# Design review of a minibinder against a Clostridiaceae phosphoesterase

The binder covered a mostly helical surface of a phosphoesterase from Clostridiaceae, where two helices presented a nonpolar patch bordered by acidic and basic side chains. All structures and effects described here came from computation, with designs compared by interface scores, and none was measured in an experiment.

Target sequence: MLIAVVSDTHRRTTSIKQAIAIIGKAKPDKVIHLGDNMDDADLMEAMLGMEVITVPGNCDYSAEKDFKVIEAGHLKIFATHGHAYGVKRGLHELAKAAKDKGCHIALYGHTHIASEDSSDGILTFNPGSAAEPRGGQKPTIGFVEIRGNKTGFRFAGIDAGR

Starting binder, 67 residues: MELFSEEEIKEFFERFYKYVKENKKKISKKLIEMIIEFLAEVGGEKKVNYIKKQLEEFVKEKEKKKQ

Predicted complex (target, then binder):
């Protein structure tokens, strides 16, 4: 199972176009957009012709819950933008919330920093920002690959300025 | 740089229409405006009238199938 994960596209047309191109080539089973902005996820859904699961970011105005639990084979994914869980200060609150929902994987954004972590007893993954990366990183999207009992995280670089 | 030809834009609208119909999605006016702006930006302003024409045909097809 292959899952594309995008976050923090911030209405940047070039970044969204490049994300669509990479995802269309990869032909994933699922696409998740972690917010900032949900409207970008709606556009991606239209352009890809497939569902894009989304959650609201801190720059989104929405009555939807801040998280979703997504079934991925035998695994459960906790997907959130992360702002409600203090992810700029650490991953403990995110990990606790995900474990409380019986999830094996937590996906977050908000920091604009691509990251993998497992120190809180759950696999956590931030795809970075497709538009506005921080920490000296390039713009990215991410992939979660699930093969039996193995889970892998990968990043794909975006040429957002060209 | 123009990334989409008129034929590619037409193929996009055909794929989008199929997706909307098969999934019984409702299309907001806001989403339609975002699609036009996106396609004009990546395909070039020269194609704005063609994009608007394809959208008008798409809306007409949706209205006919309500009858």
């Amino acid at each position: 199972m292959l899952i594309a994960v995008v976050s923090d596209t911030h209405r940047r047309t070039t970044s969204i176009k490049q994300a669509i191109a990479i995802i269309g080539k990869a032909k994933p089973d699922k696409v998740i957009h972690l917010g900032d902005n949900m409207d970008d996820a709606d556009l991606m859904e239209a352009m890809l012709g497939m569902e894009v699961i989304t959650v609201p970011g801190n720059c989104d105005y929405s009555a939807e819950k801040d998280f979703k639990v997504i079934e991925a084979g035998h695994l459960k994914i906790f997907a959130t933008h992360g702002h409600a869980y203090g992810v700029k200060r650490g991953l403990h609150e995110l990990a606790k919330a995900a474990k409380d929902k019986g999830c094996h994987i937590a996906l977050y954004g908000h920091t604009h920093i691509a990251s993998e972590d497992s120190s809180d007893g759950i696999l956590t993954f931030n795809p970075g920002s497709a538009a506005e990366p921080r920490g000296g990183q390039k713009p990215t999207i991410g992939f979660v690959e699930i093969r039996g009992n193995k889970t892998g995280f990968r990043f794909a670089g975006i040429d957002a300025g060209r | 740089m123009e990334l989409f030809s008129e034929e590619e834009i037409k193929e996009f609208f055909e794929r989008f229409y199929k997706y909307v119909k098969e999934n019984k999605k409702k299309i907001s006016k806001k989403l339609i405006e975002m699609i036009i702006e996106f396609l004009a930006e990546v395909g070039g302003e020269k194609k704005v009238n063609y994009i608007k024409k394809q959208l008008e045909e798409f809306v007409k097809e949706k209205e006919k199938k309500k009858q």

The patch comprised target Ile20, Leu43, Ala46 and Met47, and the binder met it with Phe12 and Phe16 from its first helix and Ile35, Phe38 and Leu39 from its second. Target Asp39, Asp42 and Glu45 formed an acidic rim facing binder Tyr19, Lys25, Lys30, Leu31 and Met34. Along another edge, target Thr13 and Lys17 met binder Leu3, Glu41 and Val42. Every edit below was made to the binder, and each mutant was built from and compared with the running best.

Mutant 1. Phe12Met/Phe16Gln/Tyr19His changed three aromatic residues of the first helix. Phe12 had rested on target Met47 and Phe16 on target Ala46, while Tyr19 had hydrogen-bonded to target Glu45 and lain against target Gly49 and Met50. The mutant was a poorer predicted binder, and the starting design remained the running best. The model could not place it reliably, so its contacts were unknown. A polar glutamine over the nonpolar patch may have been costly, but the edits were not tested separately.

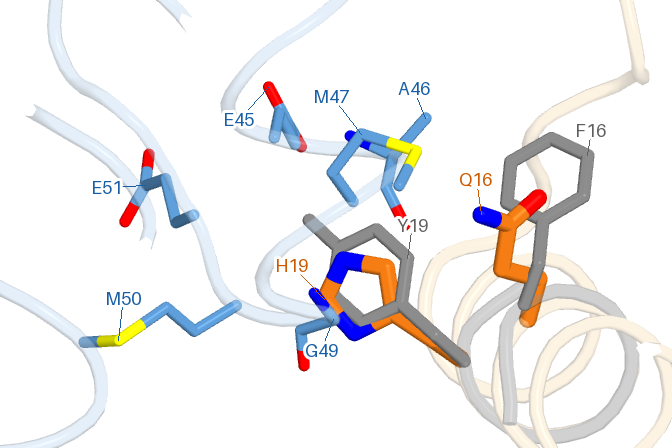
Tyr19His and Phe16Gln laid onto the earlier pose, with old side chains in gray, new ones in orange and target residues, including Glu45, Ala46 and Met47, in blue. Throughout, dashed lines are the polar contacts of just the one model drawn; the text counts only contacts that most of the models share.

Mutant 2. Lys47Leu replaced a third-helix lysine that had no lasting contact with the target. The edit was predicted to boost binding and was carried forward. The leucine also stayed off the target, although binder Leu3 gained a contact with target Gln18 and binder Phe38 lost one with target Thr13. Leucine may have steadied the binder's own helix, but the contacts did not explain the gain.

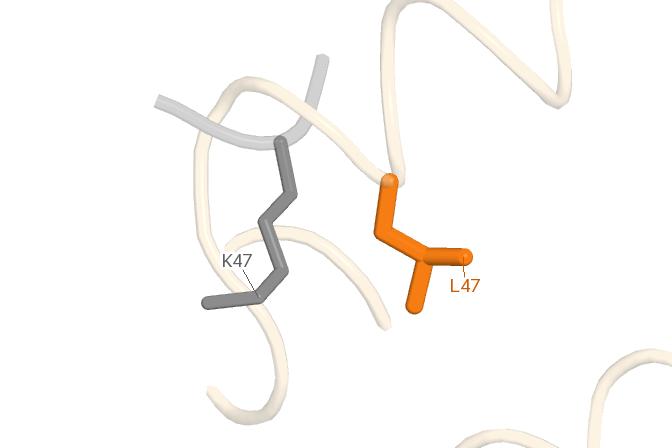
Lys47Leu, with no target residue near enough to be drawn.

Mutant 3. Glu45Pro altered another third-helix residue that had not engaged the target. Predicted binding was essentially unchanged, and the edit was dropped. Proline made no contact either. It often disrupts helices, but was probably tolerated here because it sat at the start of one.

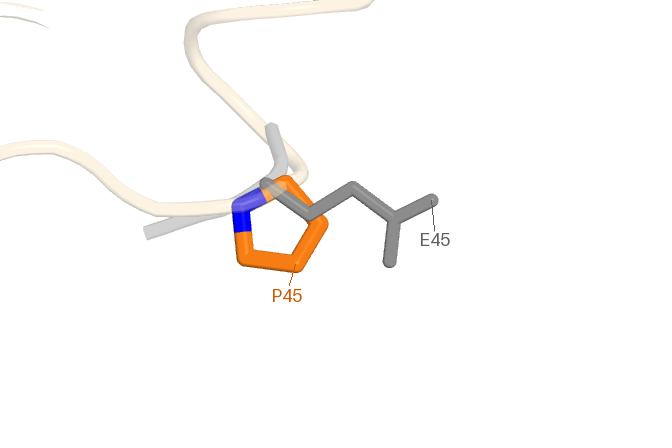
Glu45Pro, with the old binder laid onto the new pose and no target residue within drawing range.

Mutant 4. Lys25Ile fell in the loop after the first helix. This lysine had formed a salt bridge with target Glu45 in the starting design, though it held no consistent contact in the running best. By the score the mutant was inferior, and it was set aside. Isoleucine only grazed target Glu45. Binder Tyr19 and Phe38 regained contacts, but Leu3 and Phe4 lost target Gln18 and Ala21, respectively, and Arg15 lost its hydrogen bond to the backbone of target Met47. A positive charge near the acidic rim may have helped even without a fixed salt bridge.

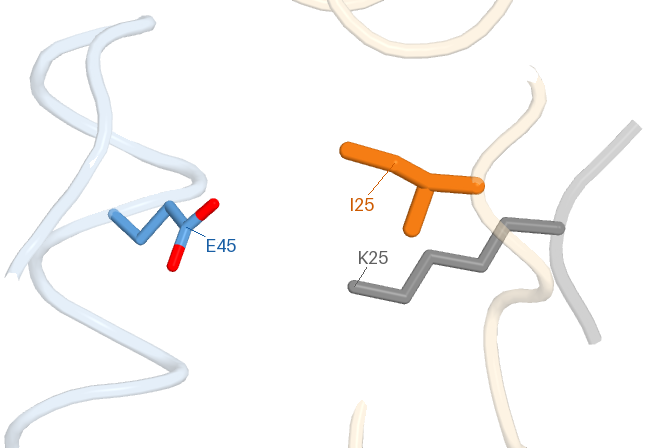
Lys25Ile beside target Glu45.

Mutant 5. Phe4Trp/Leu31Asn/Glu41Thr combined an edit in the N-terminal loop with two in the second helix. Phe4 had touched target Lys17 and Ala21, Leu31 had leaned on target Asp42, and Glu41 had brushed target Thr13 and Thr14. The model judged this mutant far less likely to bind, and none of its edits was kept. No dependable pose emerged. Asparagine is more polar than leucine and less suited to a helix, which made position 31 a plausible but unproven source of the loss.

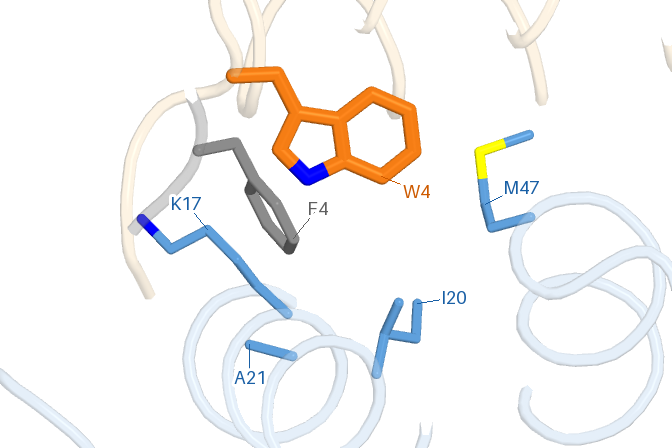
Phe4Trp laid onto the earlier pose, with target Lys17, Ile20, Ala21 and Met47.

Mutant 6. Phe12Met/Tyr17Lys/Tyr19His/Lys26Ile changed the first helix and the following loop. In the running best, Phe12 had contacted target Ile20 and Met47, Tyr19 had only skimmed target Glu45, and Tyr17 and Lys26 had made no regular contact. The combination was superior by the score and became the running best. Met12 kept the contact with target Met47, while His19 hydrogen-bonded to target Glu45 and settled against target Gly49 and Met50. Binder Lys17 and Ile26 stayed clear of the target, and binder Arg15 lost its backbone hydrogen bond. The fit of His19 may have contributed, though no single edit could be credited. Since two of these edits also appeared in mutant 1, suspicion for that earlier loss fell on Phe16Gln.

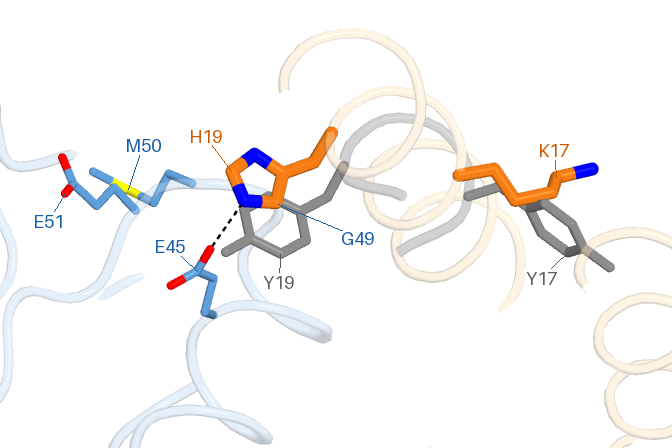
Tyr19His and Tyr17Lys, with the old binder laid onto the new pose, beside target Glu45, Gly49, Met50 and Glu51.

Mutant 7. Phe4Trp, this time alone, enlarged a loop residue that had lain against target Ile20 and Ala21. The model rated it about as likely to bind as the running best, so Phe4 stayed. Tryptophan rested on target Lys17 instead. Binder Leu3 lost target Lys17 and Gln18, while binder Met1, Arg15 and Phe38 gained contacts. These shifts apparently balanced, which suggested that the other edits mattered more in mutant 5.

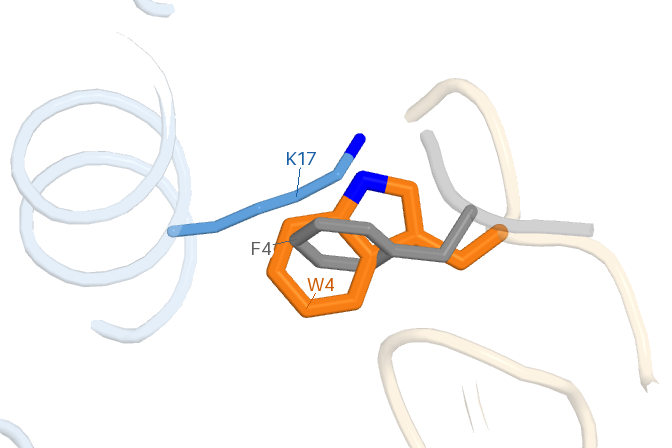
Phe4Trp next to target Lys17, with the old binder laid onto the new pose.

Mutant 8. Glu57Lys reversed a charge on the third helix, where the glutamate had no partner on the target. The result was level by the score, and the edit was not retained. Lysine found no partner either, so the site was probably too remote for its charge to matter.

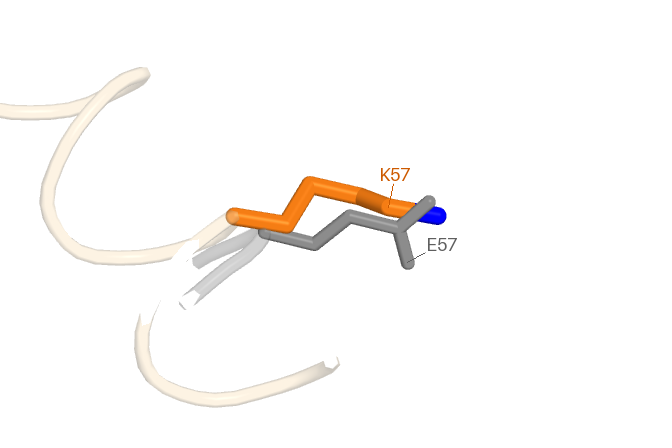
Glu57Lys, with no target residue close enough to show.

Mutant 9. His19Phe replaced the first-helix histidine that had hydrogen-bonded to target Glu45 and touched target Gly49 and Met50. This edit was predicted to diminish binding, and His19 was kept. Phenylalanine lay against target Glu45 and Ala46 without a hydrogen bond. Binder Phe4 and Arg15 gained contacts, but binder Lys25 lost its salt bridge to target Glu45, and Phe16 and Lys30 lost packing against target Ala46 and Asp39. The likely lesson was that target Glu45 favored a ring able to donate a hydrogen bond.

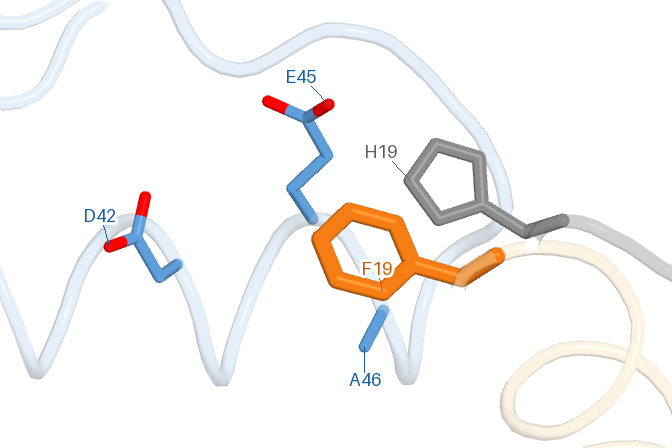
His19Phe with target Asp42, Glu45 and Ala46, the old binder laid onto the new pose.

Mutant 10. Ile32Ser put a small polar residue at a second-helix position that had not consistently touched the target. It was neither a better nor a poorer predicted binder, and the running best stood. Serine likewise stayed out of the interface, which probably accounted for the tolerance.

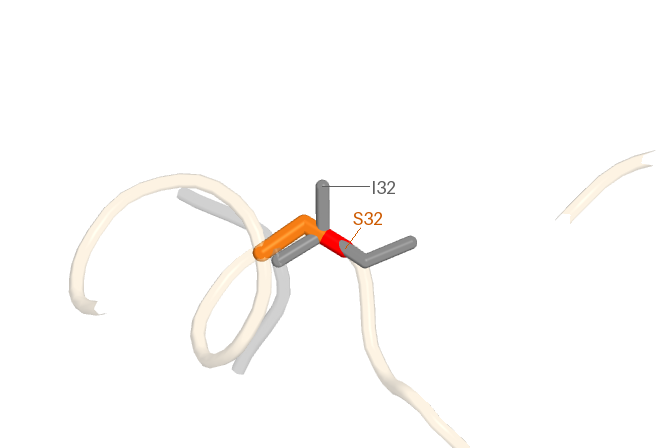
Ile32Ser, with no target residue near enough to appear.

Mutant 11. Leu31Lys placed a positive charge on the second helix, where leucine had rested against target Asp42. The mutant was far inferior by the score and was discarded. Lysine still touched target Asp42 but formed no salt bridge. Neighboring binder Lys30 lost its packing against target Asp39, while binder His19 and Phe38 picked up target Glu51 and Thr13. These small shifts hardly explained so large a loss. The position may have been partly buried, making an unpaired charge costly despite the nearby acids, and a need for leucine's nonpolar bulk would also fit mutant 5.

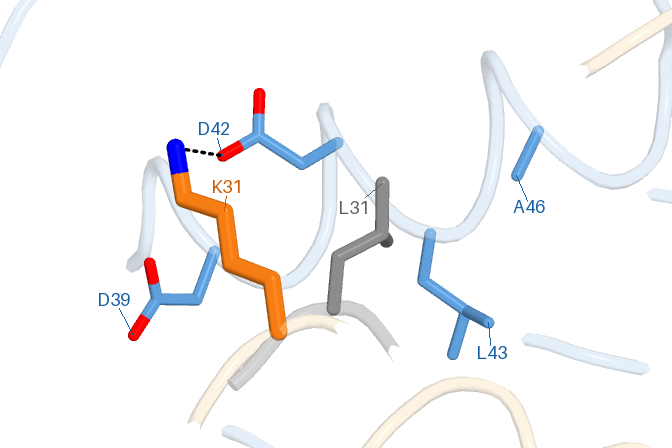
Leu31Lys among target Asp39, Asp42, Leu43 and Ala46.

Mutant 12. Met12Gln/Arg15Lys/Lys25Thr edited the first helix and its following loop. Met12 had sat on target Met47, Arg15 had lightly touched target Met47, Leu48 and Gly49, and Lys25 had formed a salt bridge with target Glu45. Together the edits were predicted to diminish binding sharply, and all were dropped. Each new residue made only glancing contact, and the salt bridge was gone. Binder Lys30, Met34 and Ile35 also lost contacts, though Phe4 and Phe38 gained some. Added polarity beside target Met47 and the missing charge pair could both have contributed.

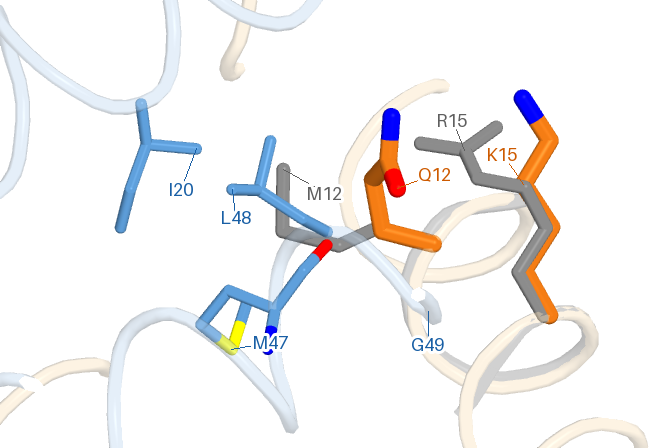
Met12Gln and Arg15Lys near target Ile20, Met47, Leu48 and Gly49.

Mutant 13. Met12Glu changed only the first-helix methionine that had contacted target Met47. By the model, the mutant was much less likely to bind, and Met12 remained. Its placement on the target was too uncertain to assign contacts. Burying a carboxylate against the nonpolar patch would probably be expensive, a reading consistent with the loss that accompanied glutamine at this position.

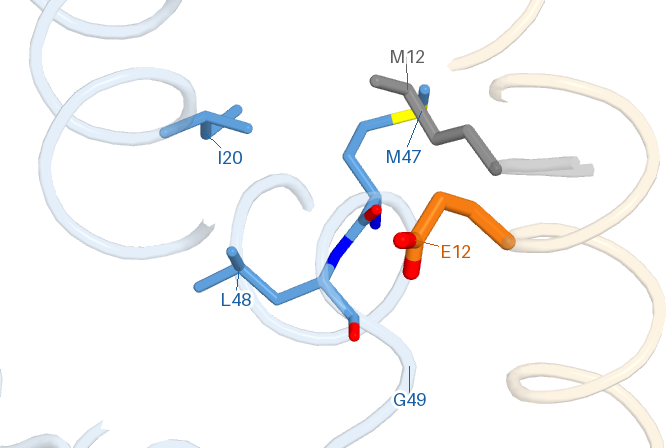
Met12Glu with target Ile20, Met47, Leu48 and Gly49.

Mutant 14. Met1Ser/Gln54Glu/Lys62Leu altered the N-terminus and two third-helix positions, none of which had held a contact with the target. This was a better predicted binder, and all three edits were carried forward. The new residues made no lasting contacts either, so the interface offered no explanation and the edits' separate shares remained unknown.

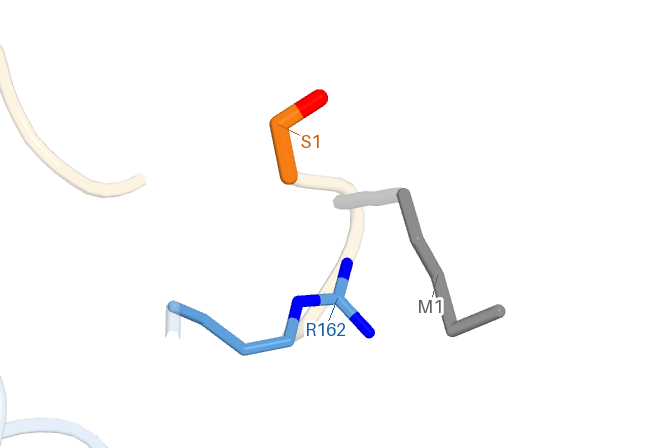
Met1Ser shown with target Arg162.

Mutant 15. Gly43Ala added a methyl group in the loop after the second helix, where glycine had not engaged the target. The model found the mutant more likely to bind, and it became the running best. Alanine gained no contact of its own. It allows fewer backbone conformations than glycine and may have steadied the turn beside binder Glu41 and Val42.

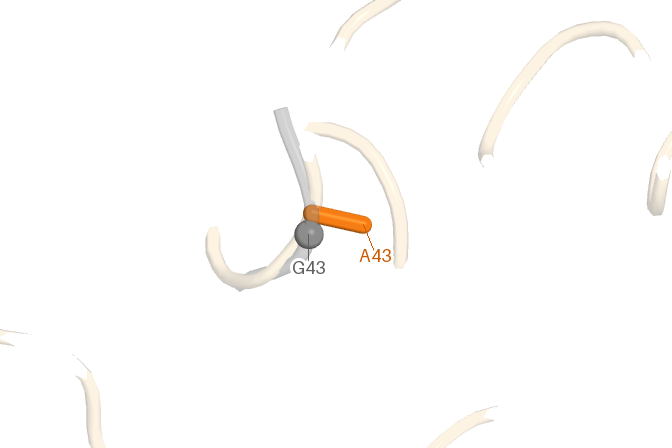
Gly43Ala, with no target residue in drawing range.

Mutant 16. Met12Leu/Leu31Val/Met34Phe/Glu41Gln changed both interface helices. Met12 had touched target Met47, Leu31 target Asp42, and Met34 target Asp39 and Leu43, while Glu41 had contacted target Thr13 and formed a salt bridge with target Lys17. The result was a far poorer predicted binder, and the running best was unchanged. The model settled on no reliable binding arrangement. Reshaping three nonpolar side chains may have spoiled the fit, and glutamine could not keep the salt bridge, but these effects could not be separated.

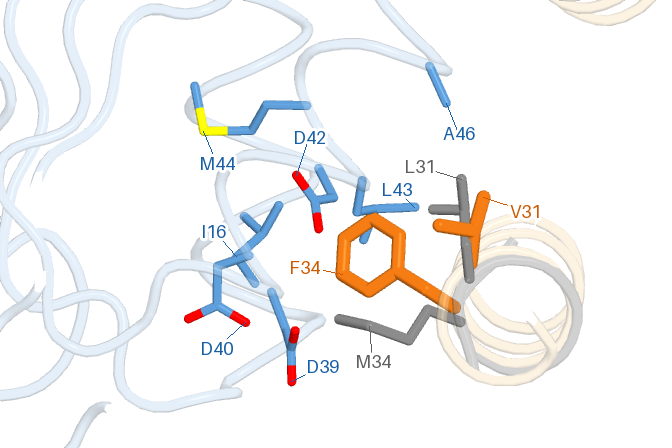
Met34Phe and Leu31Val laid onto the earlier pose, near target residues including Asp39, Asp42, Leu43 and Ala46.

The best design overall was mutant 15, which carried Met1Ser/Phe12Met/Tyr17Lys/Tyr19His/Lys26Ile/Gly43Ala/Lys47Leu/Gln54Glu/Lys62Leu. It was far superior to the start by the score, and its interface was predicted with confidence.

Final binder: SELFSEEEIKEMFERFKKHVKENKKIISKKLIEMIIEFLAEVAGEKLVNYIKKELEEFVKELEKKKQ

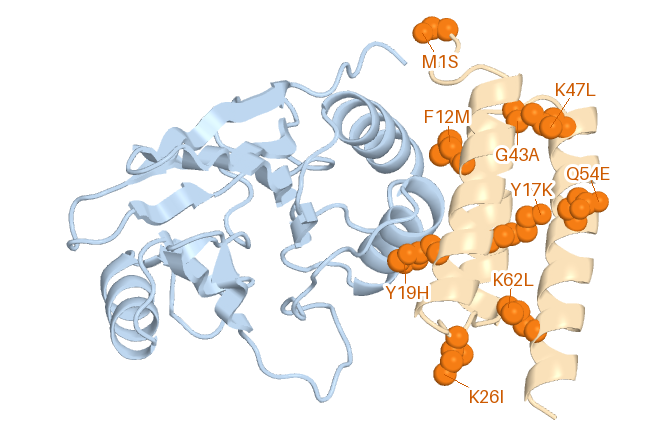
The whole final complex, with the target in pale blue, the binder in pale orange and side chains that differ from the start as orange spheres.

The predictions favored nonpolar cover over target Ile20, Leu43, Ala46 and Met47, supplied by binder Phe4, Met12, Phe16, Met34, Ile35 and Phe38. The last two were never edited, so their importance was inferred from contacts alone. Position 12 accommodated methionine or phenylalanine, position 4 accepted phenylalanine or tryptophan, and position 31 did best with leucine, even beside target Asp42.

At the rim, the predictions favored a hydrogen-bonding ring at binder position 19 and lysine at 25, both directed at target Glu45. Binder Lys30 and Glu41 added modelled salt bridges to target Asp39 and Lys17. Several predicted gains also came from outside the interface, in the third helix and the loop before it, possibly by steadying the binder's fold.

The clearest things to avoid, by the model, were glutamate at binder position 12 and lysine at 31, followed by phenylalanine at 19 and isoleucine at 25. Neutral polar residues at 12, 16 or 31 and the reshaping of several interface residues at once were also disfavored, though that evidence came only from combined edits.